# An antibody Fv against a molybdopterin synthase sulfur carrier subunit

The surface this antibody covers is a stretch of β-sheet and its adjoining loops, where exposed hydrophobic side chains lie among charged and polar ones. It belongs to the molybdopterin synthase sulfur carrier subunit from Myxococcales. All structures and binding outcomes here are computed predictions, and none has been measured.

Target sequence: MTSTTDAPTTDPRDTASGGREVQVLYFAALREQVGRAEEQLTLPAGEVRVAELVRLLEAKHPQLRLDAVRVALNEEFADASAPVAPGDVVALIPPVSGG

Starting Fv: VH: DVQLQESGPSLVKPSQTLSLTCSVTGDSITRGKSSWIRKFPGNRLEYMGYVLLRGLTEYNPSLKSRISITRDTSKNQYYLDLNSVTTEDTATYYCANRFLAYWGQGTLVTVSA VL: DIVLTQSPATLSVTPGNSVSLSCRASQSVLNNLHWYQQKSHESPRLLIKYASTRLSGIPSRFRGRGRGTRFRLSINSVETEDFGMYFCQQTNDANPTFGGGTKLEIK

This is the structural model for those sequences.
């Protein structure tokens, strides 16, 4: 029938990603705060929620202020308890100023 | 698996609007930027722009006055409209998603009288 | 706009030899630099993202390095399937740009 135990990769050093990355997108003033439009972020082991992701980003970028920023995971706005998975696209949408 | 396919006219007259469709299967177009890229004769690649979220767009500044990228999530399709084309817009047009990890096969569009 | 300058424009190599392709950015792009391969009559293929992260399924002979303004793509022991165009791309600002490409051809 079918086998689920195919041979592993030959050299672990050549598997660059490890498979636990998310892509972070910065918009508006956030780009100026971090000096980039995007970033690949490696998730820690285990279950990660939006609240922990925010703490990780604030720790990595001390100038970054995310307290009023909305988080979208794969184009759906998510609250602090939402799970974050490897391969997710994390968009950080600051509030509209003025108006 | 993820597949993208461009469709639209292969010949467009100057001053007209070039309209292309990207049809996506095996993945949702909401899983990242829905991008258009073109390759000119001579192997020069140009990123044209993208649509994300509920219509967030960013366009190449050289195209901003005449480009529109939109999407229809119910059809899992997104679209390129490029107005007022000239012969300098002759290129192979690609759609791509997931930070350009997945590309369509490309469609050559010739702008000629 | 951030300009990416690739050199050399053409690189002739005998299969089995190793090569190194250069991409220089007009200003820092941090590690937001990516490498693509495009063979004749094919779509571009992403090889390396974020300067050094090889995508799944890309042979280990492809390695990227660099940060800031200077980046290199190395291909150890070039195989006949490796010939084609190679492009770098930056995504550090709102207007992503590509380099002009390096053509890798058989010597």
């Amino acid at each position: 029938m079918t086998s689920t135990t195919d041979a592993p990769t030959t050299d672990p050093r050549d598997t660059a990603s490890g498979g636990r990355e998310v892509q972070v997108l910065y918009f508006a003033a956030l780009r100026e705060q971090v000096g980039r439009a995007e970033e690949q972020l490696t998730l820690p082991a285990g279950e990660v929620r939006v609240a922990e992701l925010v703490r990780l980003l604030e720790a990595k970028h001390p100038q970054l202020r995310l307290d009023a920023v909305r988080v979208a995971l794969n184009e759906e706005f998510a609250d602090a308890s939402a799970p974050v998975a490897p391969g997710d696209v994390v968009a950080l949408i600051p509030p509209v100023s003025g108006g | 698996d993820v597949q993208l396919q461009e469709s639209g006219p292969s010949l467009v007259k100057p001053s007209q609007t070039l309209s292309l469709t990207c049809s996506v299967t095996g993945d949702s177009i909401t899983r990242g930027k829905s991008s258009w890229i073109r390759k000119f004769p001579g192997n020069r690649l140009e990123y044209m722009g993208y649509v994300l979220l509920r219509g967030l767009t960013e366009y190449n500044p050289s195209l901003k006055s005449r480009i529109s990228i939109t999407r229809d999530t119910s059809k899992n399709q997104y679209y390129l409209d490029l107005n007022s084309v000239t012969t300098e817009d002759t290129a192979t047009y690609y759609c791509a998603n997931r930070f350009l990890a997945y590309w369509g096969q490309g469609t050559l569009v010739t702008v000629s009288a | 706009d951030i300009v990416l300058t690739q050199s050399p424009a053409t690189l002739s190599v005998t299969p089995g030899n190793s090569v190194s392709l250069s991409c220089r950015a007009s200003q820092s792009v941090l590690n937001n630099l990516h490498w693509y391969q495009q063979k004749s009559h094919e779509s571009p293929r992403l090889l390396i993202k974020y300067a050094s992260t090889r995508l799944s399924g890309i042979p280990s002979r492809f390695r990227g390095r660099g940060r800031g303004t200077r980046f290199r793509l190395s291909i150890n022991s070039v195989e006949t399937e490796d010939f084609g165009m190679y492009f770098c791309q930056q995504t550090n600002d709102a207007n992503p740009t590509f380099g002009g490409g390096t053509k890798l051809e058989i010597k």

Binder residues carry the prefix H: for the heavy chain or L: for the light chain, and target residues have no prefix. Numbering runs sequentially along each chain and follows no antibody scheme. Each round mutates the current lead, the best design so far, and is judged against it.

## Round 1

With arginine in place of H:Glu58 and tryptophan in place of L:Tyr50, the variant is predicted to suffer a large loss of affinity. In the starting design, H:Glu58 of CDR-H2 forms a salt bridge with the target's Arg31. L:Tyr50 of CDR-L2 hydrogen-bonds to Gln23 and Glu38 and lies against these residues, Glu39 and Gln40.

The variant cannot be placed reliably on the target, so its contacts are unknown. Arginine could repel Arg31, and tryptophan is bulkier than tyrosine and lacks its hydroxyl. Either might be responsible, and the starting design remains the lead.

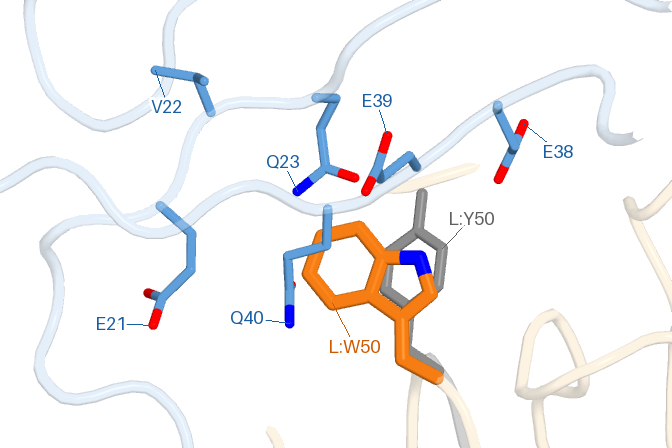
Tryptophan in place of L:Tyr50 near Gln23, Glu38, Glu39 and Gln40, with the variant laid onto the earlier pose (old side chain gray, new one orange, target residues blue). These views use one predicted model apiece and draw its polar contacts as dashes; only those that persist from model to model count as bonds in the text.

## Round 2

Glutamine in place of L:Thr53 gives no appreciable change in predicted binding. Both side chains hydrogen-bond to Gln40, so this CDR-L2 position appears to accept either a short hydroxyl or a longer amide. The lead keeps threonine.

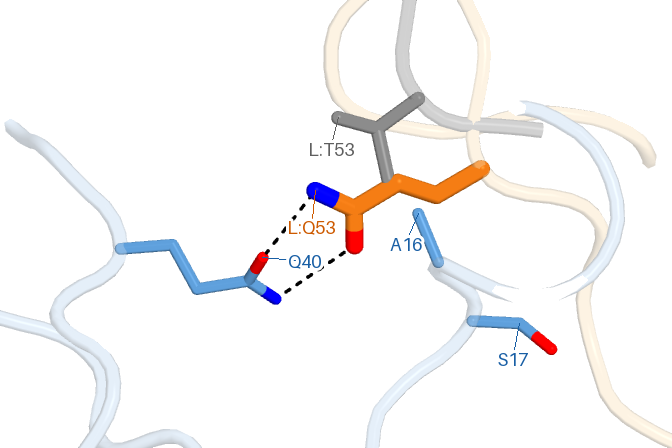
Glutamine in place of L:Thr53, shown with Ala16, Ser17 and Gln40.

## Round 3

Phenylalanine in place of H:Arg54, together with tyrosine in place of L:Asn92, improves predicted engagement of the target. In CDR-H2, the arginine only grazes Phe77, whereas phenylalanine packs against it, pairing one aromatic ring with another. In CDR-L3, tyrosine preserves the asparagine's packing on Arg36 and its main-chain hydrogen bond with Ala37. It also rests on Gly35 and hydrogen-bonds to that residue's backbone.

Elsewhere, H:Arg31 meets Asn74 and L:Asn32 gains a hydrogen bond to Arg36, while L:Tyr50 stops packing on Glu38. This round alone cannot divide the credit, and both mutations enter the lead.

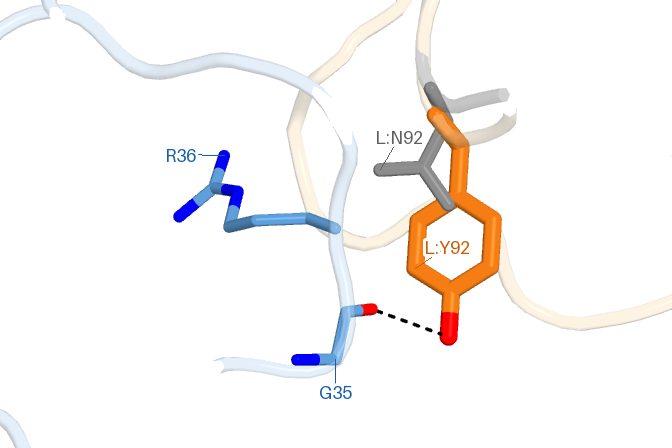
Tyrosine in place of L:Asn92, shown with Gly35 and Arg36.

## Round 4

Tyrosine in place of H:Arg98 and aspartate in place of L:Asn31 yield a predicted gain in affinity. The CDR-H3 arginine has no stable partner on the target, but tyrosine packs on Pro12, whose ring is a natural partner for an aromatic face. In CDR-L1, the hydrogen bond to Arg36 becomes a salt bridge.

Both mutations are chemically plausible contributors, and the binder also shifts on the target, so the cause cannot be narrowed further. Both are carried forward.

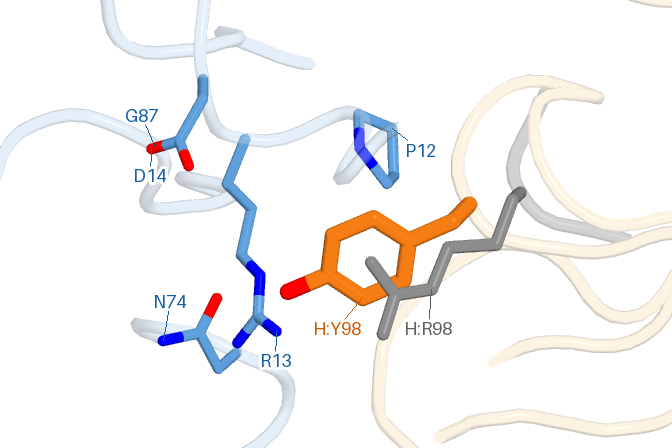
Tyrosine in place of H:Arg98, shown with Pro12, Arg13, Asp14, Asn74 and Gly87.

## Round 5

For the binder in complex with the target, isoleucine in place of L:Leu30 is predicted to be affinity-neutral. Each isomer packs against Arg36 from CDR-L1, which suggests that the position of the branch matters little here. Leucine stays.

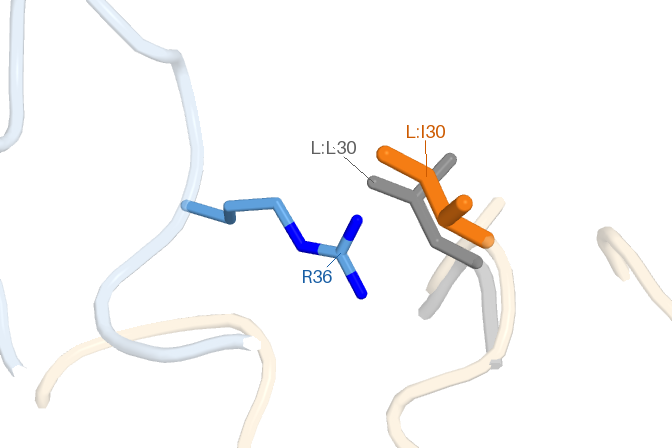
Isoleucine in place of L:Leu30, beside Arg36.

## Round 6

Glutamine in place of L:Asn32 makes a much worse binder in the prediction. Like asparagine, it hydrogen-bonds to Arg36 and to the backbone of Glu38. The losses occur elsewhere: the salt bridge from L:Asp31 to Arg36, the hydrogen bond from L:Tyr50 to Glu38, and the packing of H:Leu53 on Ile93.

The extra methylene probably lets the amide keep its partners only by displacing its surroundings. Even a conservative mutation can disturb contacts made by the other chain. The lead is unchanged.

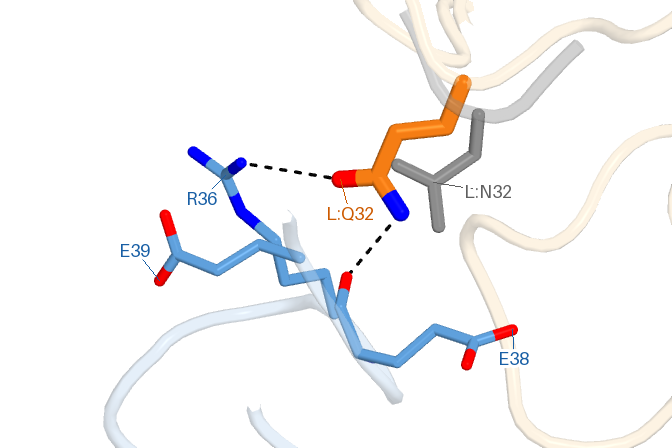
Glutamine in place of L:Asn32, shown with Arg36, Glu38 and Glu39.

## Round 7

With tyrosine in place of H:Glu58, modelled engagement is comparable to that of the current lead. The salt bridge to Arg31 disappears, and tyrosine finds no lasting contact. H:Lys33 also leaves Leu25, and H:Leu52 leaves Glu75. In exchange, H:Arg31 forms a salt bridge with Asp88, and H:Leu53 packs on Phe27 and Ala91.

The salt bridge at position 58 thus seems dispensable, although the new contacts may be offsetting its loss. Glutamate is retained.

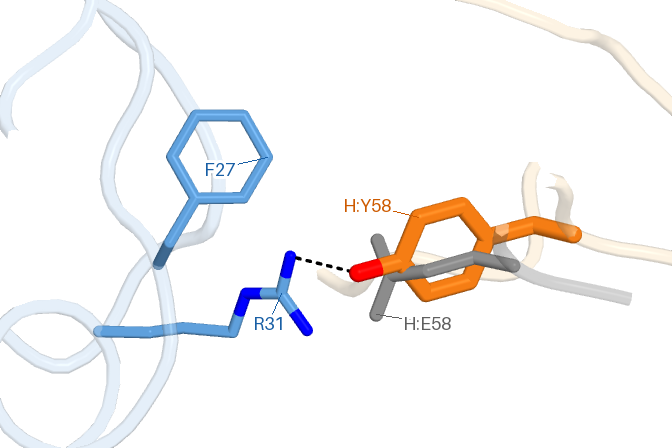
Tyrosine in place of H:Glu58, shown with Phe27 and Arg31.

## Round 8

Tyrosine in place of H:Gly32 leads to a predicted loss of affinity. This CDR-H1 glycine makes only marginal contact with Glu75, while tyrosine hydrogen-bonds to Arg13 and packs on Arg13 and Val89.

These added contacts do not explain the result. The loop may need glycine's flexibility or small size, and the lead keeps it.

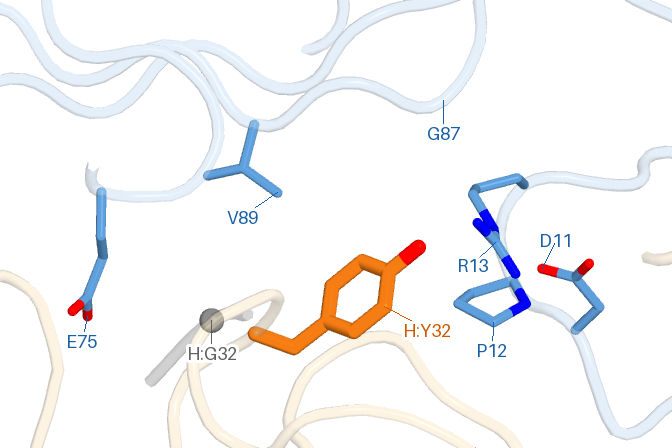
Tyrosine in place of H:Gly32, shown with Pro12, Arg13, Glu75 and Val89.

## Round 9

The variant with glutamine in place of H:Arg31 and asparagine in place of L:Tyr92 is predicted to be affinity-neutral. In CDR-H1, glutamine preserves the packing on Asn74 and removes a positive charge from the vicinity of Arg13. Asparagine gives up the contacts with Gly35 but keeps those with Arg36 and Ala37.

Meanwhile, H:Tyr98 packs on Val89 and hydrogen-bonds to the Gly87 backbone, and L:Arg67 comes near the like-charged Arg36. The effects may cancel, or each may be small. Neither mutation is adopted.

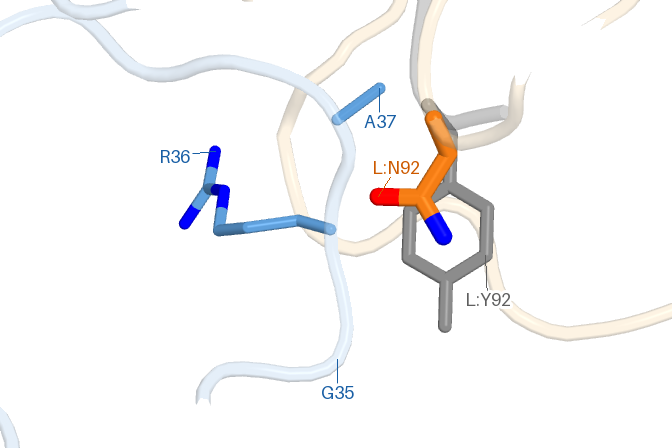
Asparagine in place of L:Tyr92, shown with Gly35, Arg36 and Ala37.

## Round 10

Arginine in place of H:Leu53, combined with aspartate in place of H:Glu58, gives a far poorer predicted binder. The CDR-H2 leucine packs on Glu75 and Ile93. Arginine stays against Glu75, makes hydrogen bonds with it that involve the backbone, and forms a salt bridge with Glu76, but it abandons Ile93. Aspartate maintains the salt bridge to Arg31. The binder shifts, bringing H:Tyr50 onto Phe27 and H:Phe54 onto Glu75.

Because position 58 tolerates tyrosine, suspicion falls on the exchange of a hydrophobic contact for polar ones at position 53. The shorter aspartate could also pull on the loop, however. The pair is discarded.

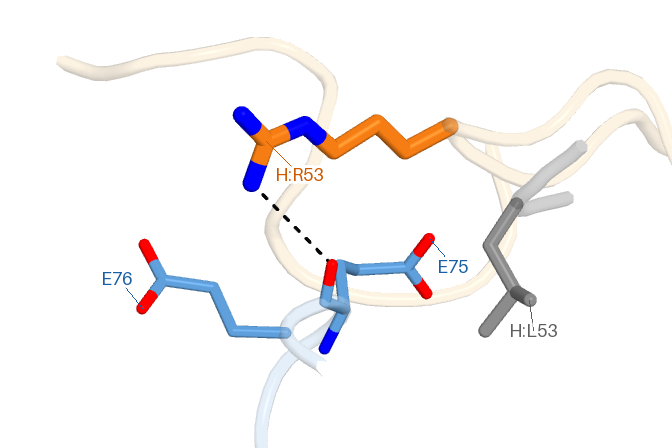
Arginine in place of H:Leu53 near Glu75 and Glu76, with the old binder laid onto the new pose.

## Round 11

Glutamate in place of L:Ala94 reduces predicted engagement relative to the current lead. The CDR-L3 alanine lightly brushes Arg31 and Ala37 of the target. Glutamate packs on Arg31 without forming a salt bridge, so it may pay to shed water from its charge and get little back. Alanine remains.

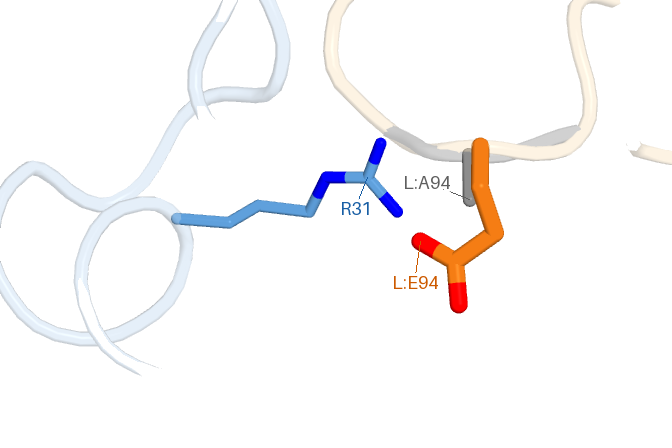
Glutamate in place of L:Ala94, beside Arg31.

## Round 12

Asparagine in place of L:Tyr92, this time alone, leaves predicted affinity about level. Again the Gly35 contacts go, while the Arg36 packing and the main-chain bond with Ala37 persist. H:Tyr102 gains packing on Arg13, L:Asn32 packs on Glu38, and L:Arg67 again approaches Arg36.

The tyrosine ring appears to add little in this background. That points to H:Phe54 as the likelier source of the gain in round 3, although it is never tested alone. The lead keeps L:Tyr92.

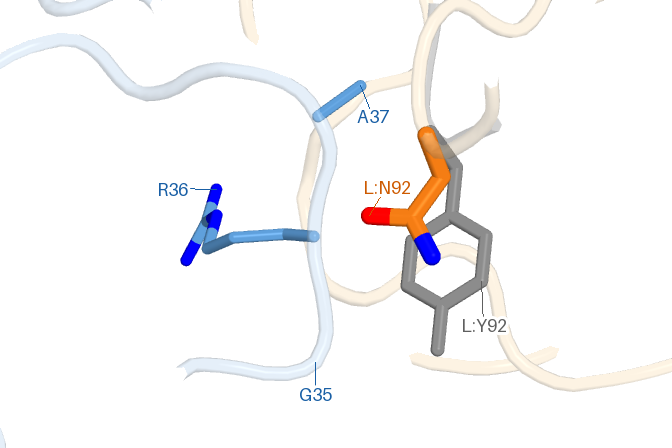
The single mutation to asparagine in place of L:Tyr92, shown with Gly35, Arg36 and Ala37.

## Round 13

Tyrosine in place of H:Leu52 is predicted to enhance affinity. Leucine packs only on Glu75, while the larger ring extends from CDR-H2 to Leu25 and Val89 as well. Its neighbor H:Leu53 trades packing on Glu75 for Phe27 and Ala91, and H:Arg31 forms a salt bridge with Asp88.

Those secondary gains also appear in round 7 without a net benefit. The likeliest explanation is therefore that tyrosine covers more of the hydrophobic face of the sheet. This variant becomes the lead.

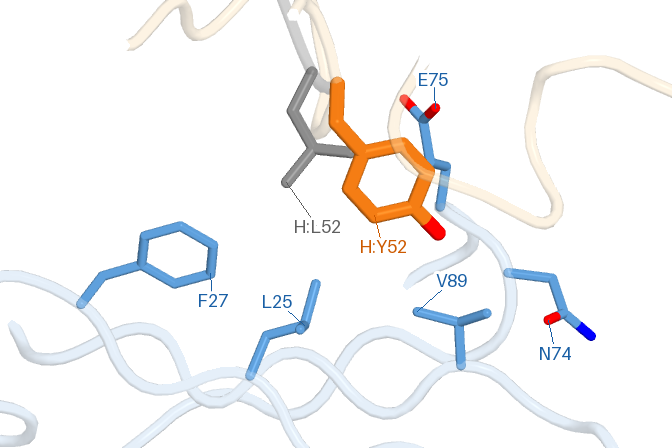
Tyrosine in place of H:Leu52, shown with Leu25, Phe27, Glu75 and Val89.

## Round 14

Asparagine in place of H:Phe99 and serine in place of L:Leu30 make a much weaker binder in the model. The CDR-H3 phenylalanine packs on Gln23, Leu25 and Val89, whereas asparagine offers only a hydrogen bond to Gln23. Serine likewise replaces packing on Arg36 with a hydrogen bond.

H:Tyr52 loses Val89 and picks up Phe27, H:Arg31 parts from Asn74 and Asp88, and L:Ala94 settles against the target's Arg31. Uncovering the hydrophobic patch is a plausible cause, but the serine may share the blame. Neither mutation is kept.

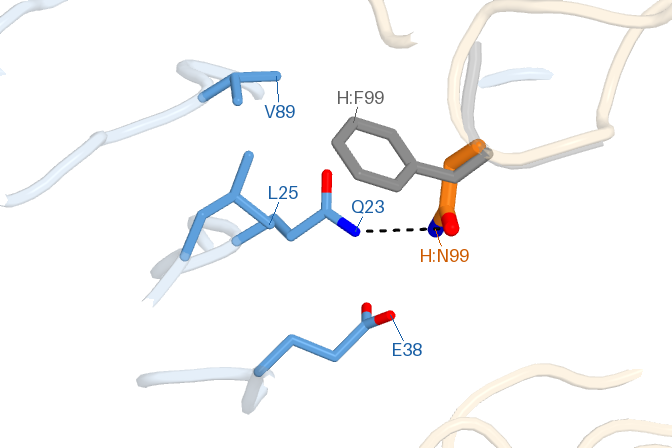
Asparagine in place of H:Phe99, shown with Gln23, Leu25, Glu38 and Val89.

## Round 15

With aspartate in place of L:Asn32, predicted engagement falls far below that of the current lead. Aspartate forms a salt bridge with Arg36, but the hydrogen bond to the Glu38 backbone is lost. A carboxylate cannot donate a hydrogen bond as an amide does, and here it sits near Glu38 and Glu39.

Taken with round 6, this suggests that the site needs both the length and the amide of asparagine, which stays in the lead.

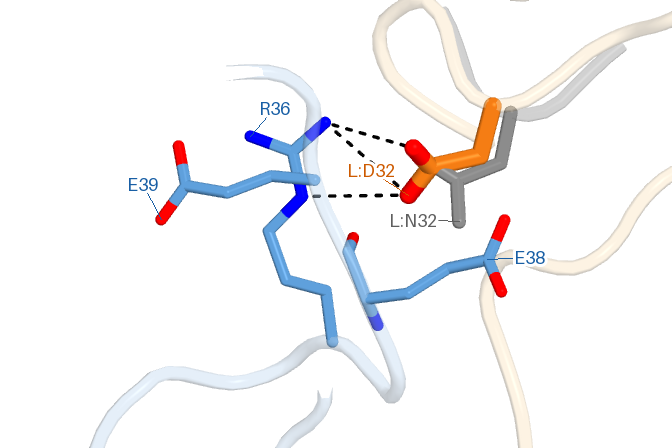
Aspartate in place of L:Asn32, shown with Arg36, Glu38 and Glu39.

## Round 16

Methionine in place of H:Tyr98 and tyrosine in place of H:Phe99 bring a predicted drop in affinity. H:Tyr98 packs on Arg13 in the current lead, but methionine holds no consistent contact. Tyrosine at position 99 keeps Gln23 and Val89 and loses Leu25.

The binder shifts, with H:Lys33 reaching Phe27 and H:Tyr52 reaching Phe27 and Ala91. CDR-H1 loses the salt bridge from H:Asp27 to Arg13, along with the packing of H:Thr30 on Glu75 and of H:Arg31 on Asn74. Either the missing ring or the added hydroxyl could start this rearrangement. The lead stands.

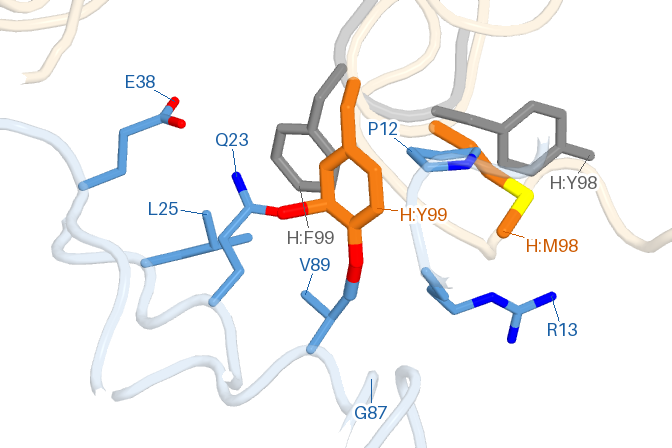
Methionine in place of H:Tyr98 and tyrosine in place of H:Phe99, shown with Pro12, Arg13, Gln23, Leu25 and Val89.

## Round 17

Histidine in place of L:Lys49 is predicted to reduce affinity. This framework lysine makes only glancing contact with Arg13, Thr15, Gln23 and Gln40, and histidine retains just the light touch on the glutamines. So small a difference does not account for the outcome. Lysine is kept.

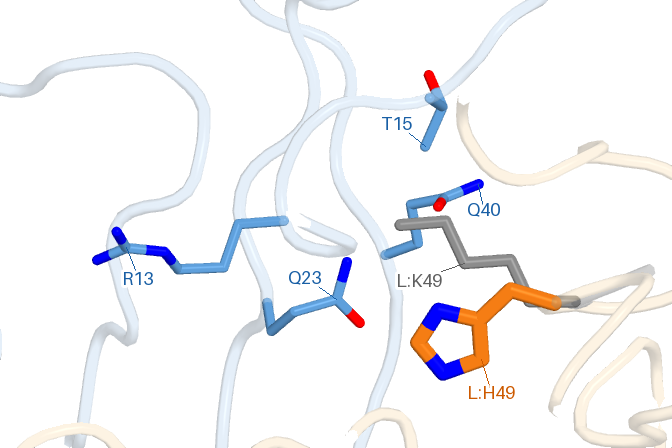
Histidine in place of L:Lys49, shown with Arg13, Thr15, Gln23 and Gln40.

## The resulting design

The best design is the lead from round 13, which carries H:Tyr52, H:Phe54, H:Tyr98, L:Asp31 and L:Tyr92. Its interface is modelled with confidence, and it is predicted to bind far better than the starting Fv.

Final Fv: VH: DVQLQESGPSLVKPSQTLSLTCSVTGDSITRGKSSWIRKFPGNRLEYMGYVYLFGLTEYNPSLKSRISITRDTSKNQYYLDLNSVTTEDTATYYCANYFLAYWGQGTLVTVSA VL: DIVLTQSPATLSVTPGNSVSLSCRASQSVLDNLHWYQQKSHESPRLLIKYASTRLSGIPSRFRGRGRGTRFRLSINSVETEDFGMYFCQQTYDANPTFGGGTKLEIK

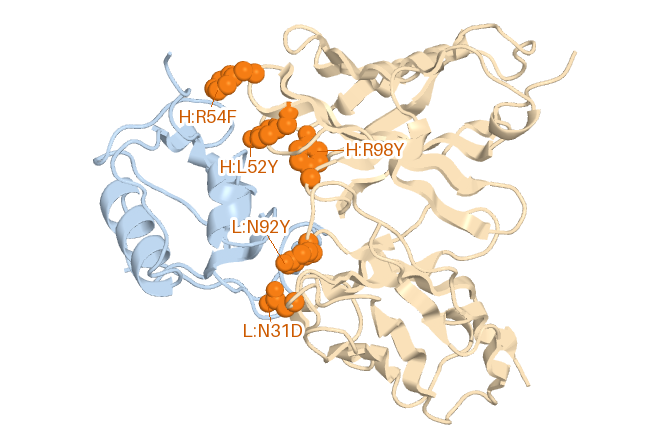
The whole final complex, with the target pale blue, the binder pale orange and the side chains that differ from the start as orange spheres.

## What the target asks of a binder

The predictions favor aromatic and aliphatic cover for the target's hydrophobic face. H:Tyr52 and H:Phe99 share Leu25 and Val89, H:Leu53 covers Phe27, Ala91 and Ile93, and H:Phe54 meets Phe77. H:Tyr98 rests on Arg13, in a loop that H:Ala101 and H:Tyr102 also contact. The evidence is clearest for H:Tyr52, whose benefit appears in a single mutation.

Along the polar strand and the neighboring Arg36, the predictions favor a precise fit. Position L:32 prefers asparagine, with L:Asp31 beside it pairing with Arg36, while L:Tyr50 and L:Thr91 hydrogen-bond to Glu38. There is more latitude at L:30 (leucine or isoleucine), L:53 (threonine or glutamine), L:92 (tyrosine or asparagine) and H:58 (glutamate or tyrosine).

The models argue against lengthening or charging L:Asn32, and against tyrosine at H:32, glutamate at L:94 and histidine at L:49. They also disfavor polar replacements for H:Leu53 and H:Phe99 and tryptophan at L:50, though that evidence comes only from paired mutations. On this surface, a new salt bridge or hydrogen bond is not by itself a reason to expect tighter binding.